Researcher: The target is FliS, a flagellar export chaperone from Clostridium: MYNANAHNIYKNNSINCASREQLLLMLVDGAVKFAKRGKLGIEENNIKMAHESLVRVQDIFSELMATLDRNAGEWTNDLFELYRFINETAAQANLKKDITKANELIDLVSGIRDMWYEAYAISKKQAL

The starting design is a nanobody: QVQLQESGGGLVQAGGSLRLSCAASGTISNFLLMGWYRQAPGKEREFVATIIRGVLTRYADSVKGRFTISRDNAKNTVYLQMNSLKPEDTAVYYCAVTVPNARSLTGGVDYWGQGTQVTVSS

Computed backbone of the complex, before any changes:
């Protein structure tokens, strides 16, 4: 069973199929997928699918917060607070089975995914 | 390459107001973090305010209650409304955008504007 522990993503260089950056992108892609699946579960009154999917989102962002070095600069403090807000939004969407919160969650998580894809594209150009 | 253009600075009397604007251009259109910093003569550059996609704002203690940051995500533009200005707010105000560093995952690359002068006279 693959453990999506963000600690492994940030610190373990031995994962052979992907770079550290690519594993981060896969994780945030997964978060978008699970957020959308959670919304779908709410819409279809599939409480199990909604719960399991939204818990996955919460787990992803909890791991991202746990591994973030908050002393690395101002940006990390802002990023930490954004991750915490996303985690709370996922929890509220799950607790209340709230479509409006699920839509807000999808927007936020998609923004995080897009931000990291953009950062990855920049880092590829600099590695020439 | 991100390019930042500030505007709205000027000379104002103490107690007055100014509104700064910063438009970001380039290929990075969905920055999550934009903000304002300032540098007074003889001092280090200091944090003023940041905003994350219109959801979370953060302010330096010295400006809380007087300054308001806002953002138009569609235009990649951030604003700083400065009210109840004091002579100690006199500084060059810089817009900044942070793009996280995908390789470090903990830092970022800051892009800075040229700065706009705000002078508050007594």

How does it sit on the target?

Modeller: The structures and the changes in binding are all predictions, with nothing measured. Numbering is sequential along each chain, not by an antibody scheme. The nanobody covers a mostly helical surface. In CDR3, P100 rests against the target's W75, M115 and W116. In CDR2, I52, V55 and L56 meet a hydrophobic patch including target L82 and F85, while T50 and R58 make polar contacts with target D78. In CDR1, L32 and L33 lie against target M115 and W75, respectively.

Researcher: What does P100L do in the first round, replacing the proline against target W75, M115 and W116?

Modeller: It is predicted to be harmful, so proline stays. The model cannot place the variant reliably, leaving no new contacts to interpret. Leucine is also hydrophobic, so proline's compact shape or its restraint on the backbone may be what matters.

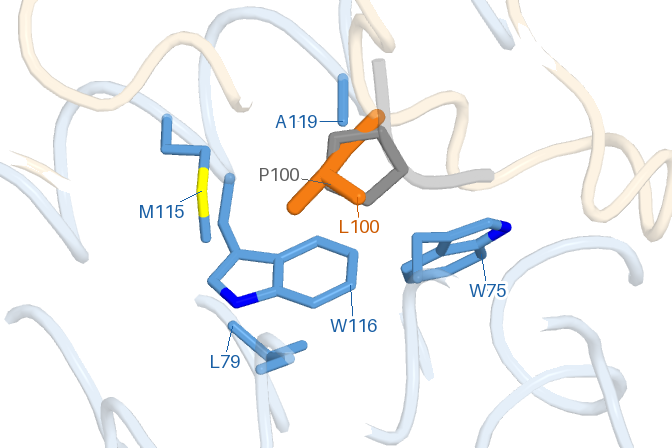
P100L, with the old side chain in gray, the new one in orange, and target W75, L79, M115, W116 and A119 in blue. In every panel, a dashed line is a polar contact in that particular model; the discussion ignores those that don't recur across predictions.

Researcher: And P100Q, putting a polar amide at that same contact?

Modeller: That is expected to be a weaker binder too, and is set aside. Its position on the target is uncertain. Glutamine probably loosens the loop, and its amide would be costly to bury among tryptophans and methionine.

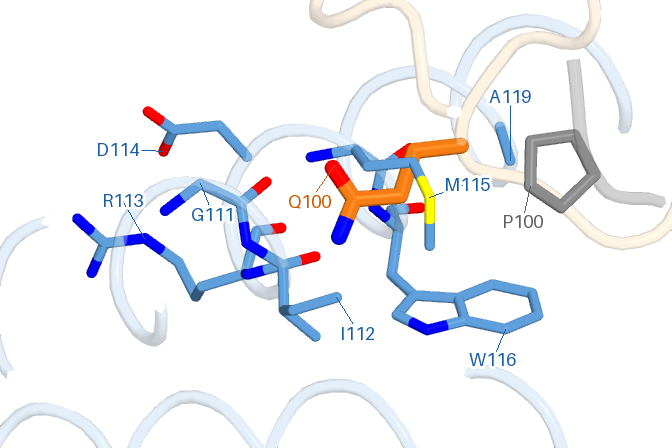
P100Q laid onto the earlier design's pose, with target residues including I112, M115, W116 and A119.

Researcher: G108 in CDR3 only grazes target W75. What about G108A?

Modeller: The predicted effect is positive, and this becomes the working design. Alanine now sits against W75. Its methyl group plausibly fills a small gap beside the indole ring, and it may also steady the backbone.

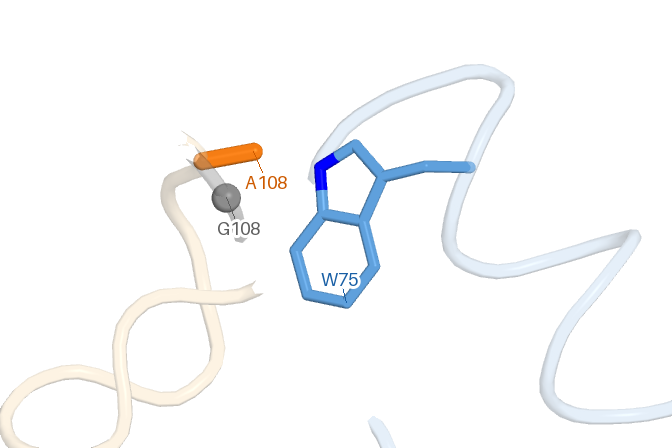
G108A beside target W75.

Researcher: F31 in CDR1 lies against target L108 and G111. How does F31Y fare?

Modeller: Predicted binding is about the same, so F31 stays. Tyrosine keeps those neighbours and also reaches target L82, I112 and M115. The wider contact brings no clear benefit, perhaps because placing a hydroxyl in a nonpolar patch offsets it.

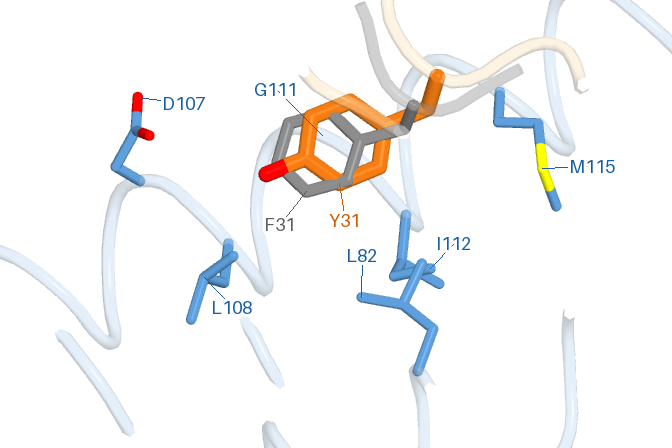
F31Y among target L82, D107, L108, G111, I112 and M115.

Researcher: T27, also in CDR1, has only a glancing contact with target E118. What happens with T27R?

Modeller: It is predicted to be harmless but no help, and is not carried forward. Arginine also just brushes E118, forming no salt bridge, while the binder's S29 gains contact with target M115. The arginine probably remains mostly in solvent, where its charge adds little.

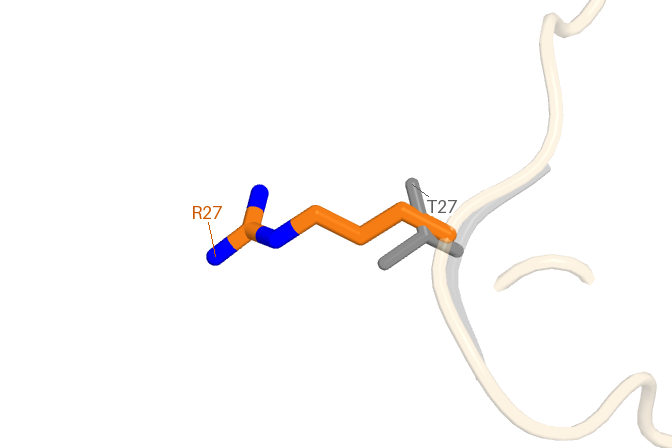
T27R, with no target residue close enough to be drawn.

Researcher: Its neighbour I28 hardly reaches target E118 in the working design. What does I28N do?

Modeller: The variant is less likely to bind, by the model, so I28 stays. No dependable pose emerges, and such a faint original contact does not explain the loss. Isoleucine may help support the shape of CDR1.

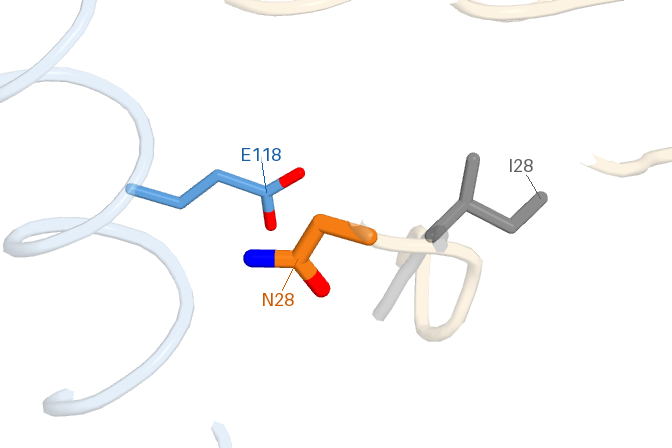
I28N laid onto the earlier design's pose, near target E118.

Researcher: What about P100H, with an imidazole where proline meets target W75, M115 and W116?

Modeller: That is a large predicted loss, and the working design keeps proline. The model finds no convincing placement. A bulky, polar ring probably fits this hydrophobic site poorly, and it cannot restrain the backbone as proline does.

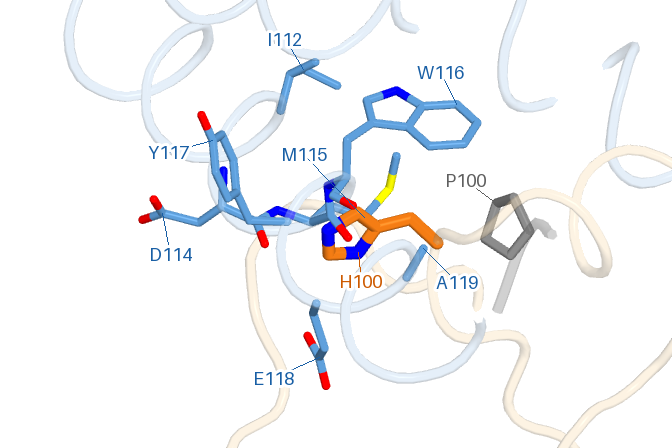
P100H laid onto the earlier design's pose, with target residues including M115, W116, E118 and A119.

Researcher: R103 in CDR3 lies along target E21 and S123, forming a salt bridge with E21. How does R103N do?

Modeller: Its predicted effect is negative, so it is dropped. The pose is too uncertain to assign contacts. Asparagine gives up both the charge and arginine's long hydrocarbon stem, and may be too short and polar to offer anything in return.

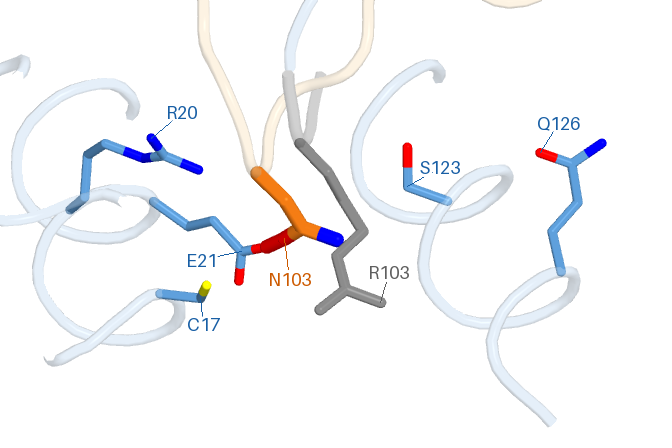
R103N with target C17, R20, E21, S123 and Q126.

Researcher: P100F puts a nonpolar aromatic ring where proline touches target W75, M115 and W116. What follows?

Modeller: It is expected to be a weaker binder and is not kept. Again there is no trustworthy pose. Aliphatic, polar and aromatic replacements all lose ground, which suggests that the site depends on proline's geometry.

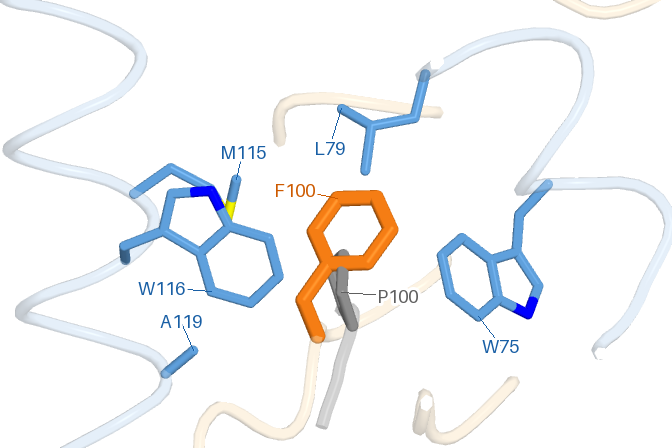
P100F with target W75, L79, M115, W116 and A119.

Researcher: And R103L, replacing the arginine that pairs with target E21 and touches S123?

Modeller: This is predicted to be helpful, and joins G108A in the working design. Leucine cannot form the salt bridge, but it keeps contact with E21 and S123 and adds target Y120 and K124. Nonpolar packing against the tyrosine ring and the lysine's stem probably outweighs an exposed charge pair. That would also fit the result for asparagine, which supplies neither.

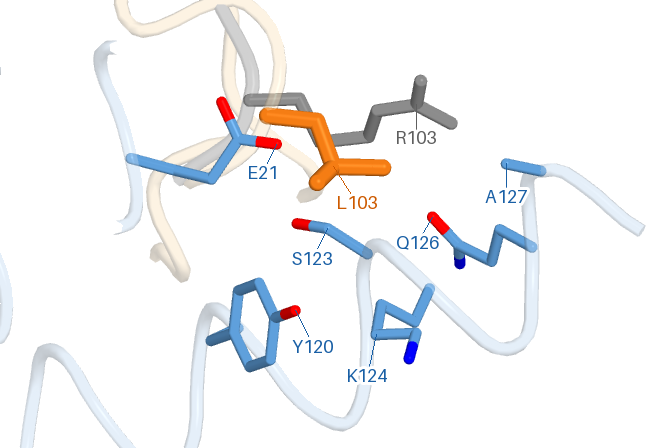
R103L with target E21, Y120, S123, K124, Q126 and A127.

Researcher: T106 in CDR3 rests on D69, in a target loop. What does T106S do?

Modeller: The design is more likely to bind, by the model, so the substitution is carried forward. Serine makes only light contact with target D69 and A72, which does not explain the gain. Removing threonine's methyl group might let the binder's loop settle more comfortably.

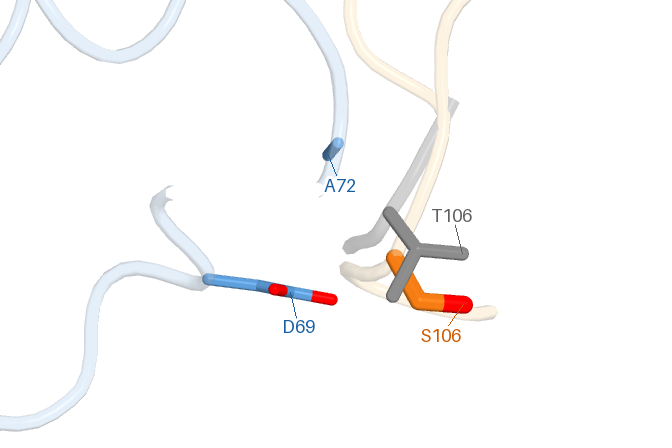
T106S beside target D69 and A72.

Researcher: In the working design, R53 of CDR2 forms a salt bridge with target D107 and leans on L108. What about R53S?

Modeller: There is a predicted gain, and S53 enters the working design. Serine contacts target L82 instead. Nearby, the binder's T50 gains a hydrogen bond to target D78, I52 meets target L79, and V55 meets target F85. The small side chain probably lets CDR2 seat more closely, which would repay the lost salt bridge.

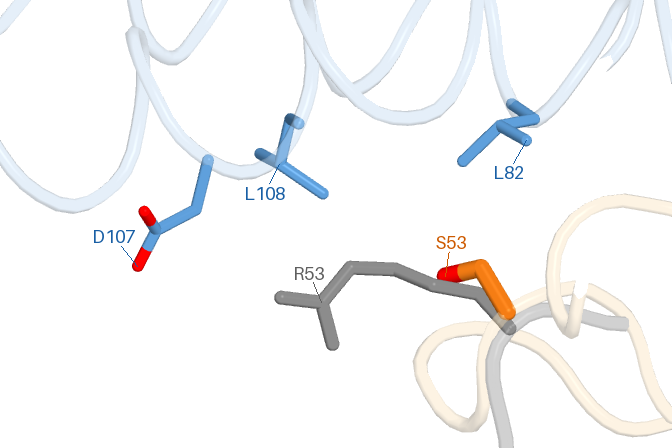
R53S with target L82, D107 and L108.

Researcher: The binder's G107 skims target A72 and W75. How does G107R fare?

Modeller: It is predicted to be harmful, so glycine stays. Arginine has only a faint contact with W75, although the binder's L105 gains packing against target W116. The contacts give no clear cause, but a long, charged side chain may be hard to accommodate in this part of CDR3.

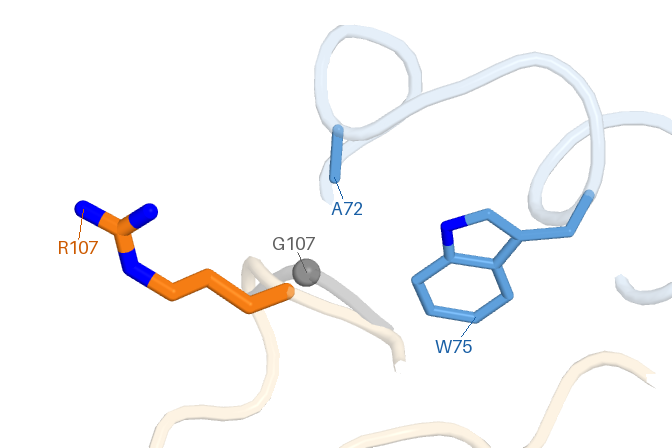
G107R near target A72 and W75.

Researcher: And G107S, at that same light contact with target A72 and W75?

Modeller: The predicted effect is neutral, and the working design is unchanged. Serine brushes both residues much as glycine does, and binder L105 again picks up target W116. The position seems to tolerate a small side chain without profiting from it.

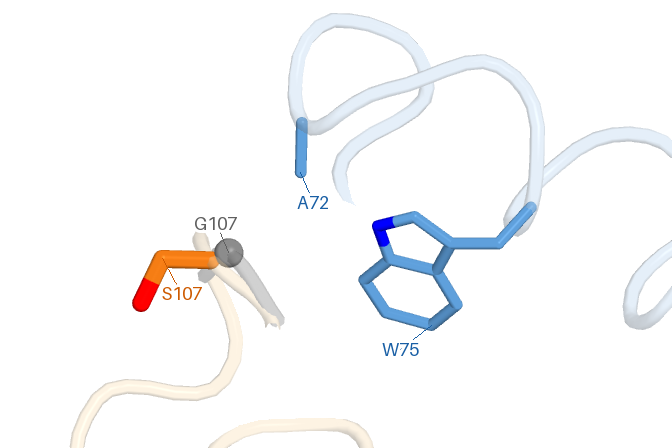
G107S near target A72 and W75.

Researcher: What does I28N do in the present working design, where isoleucine still only grazes target E118?

Modeller: In this round it is expected to be a much weaker binder, so I28 stays. Asparagine holds no lasting contact with the target. The binder's S29 loses target M115, and F31 loses target L82 and L108. Meanwhile, binder L32 gains target G111 and I112, and I52 gains target D78. This rearrangement suggests that isoleucine holds CDR1 in a shape that presents its neighbours well, which would fit both rounds with I28N.

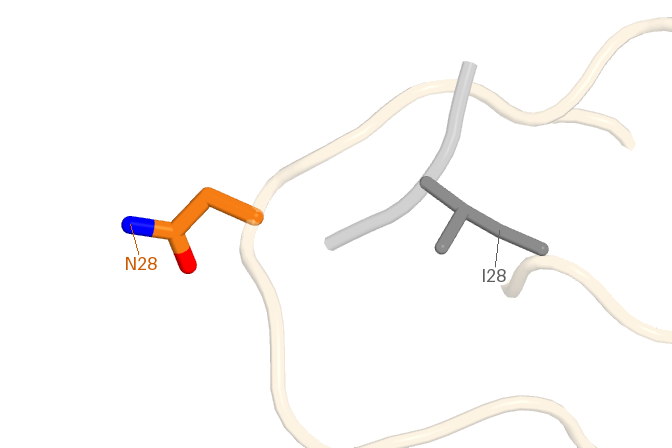
I28N with the old binder laid onto the new pose, and no target residue close enough to be drawn.

Researcher: Which design comes out best overall?

Modeller: The one carrying R53S/R103L/T106S/G108A. It is expected to be a much stronger binder than the starting design, and its interface is modelled with confidence. Its sequence is: QVQLQESGGGLVQAGGSLRLSCAASGTISNFLLMGWYRQAPGKEREFVATIISGVLTRYADSVKGRFTISRDNAKNTVYLQMNSLKPEDTAVYYCAVTVPNALSLSGAVDYWGQGTQVTVSS

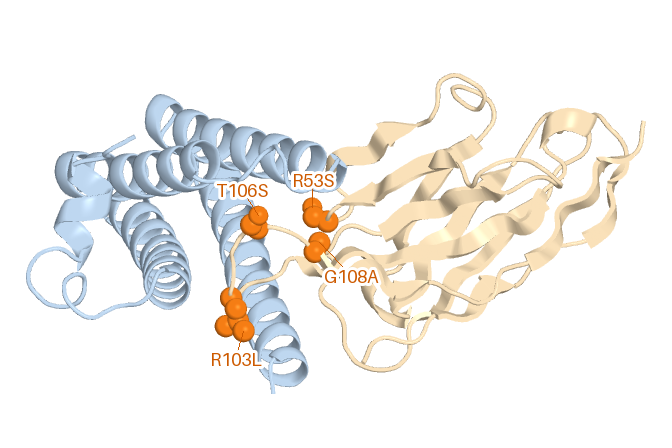
The whole final complex, with the target in pale blue, the binder in pale orange, and the side chains of R53S/R103L/T106S/G108A as orange spheres.

Researcher: What does this target want from a binder?

Modeller: The predictions favor closely fitted, mostly nonpolar packing along its helices. In CDR3, that means proline at 100 against target W75, M115 and W116, alanine at 108 beside W75, and leucine at 103 against target Y120 and K124. Small residues suit the stretch near target D69 and A72, with serine at 106 and glycine or serine at 107.

In CDR2, they favor a small serine at 53 among the hydrophobic I52, V55 and L56, which cover target L79, L82 and F85. The binder's T50 and R58 provide a hydrogen bond and a salt bridge to target D78, though no substitution tests them. In CDR1, either phenylalanine or tyrosine at 31 covers the patch around target L108 and I112, and isoleucine at 28 appears to support the loop.

They argue against replacing P100 with a larger side chain, putting asparagine at 28 or 103, and putting arginine at 107. Nor does a nearby acidic residue on the target always call for arginine: it adds nothing at 27, and at 53 and 103 predicted binding improves when a salt bridge gives way to an uncharged residue that seems to fit better.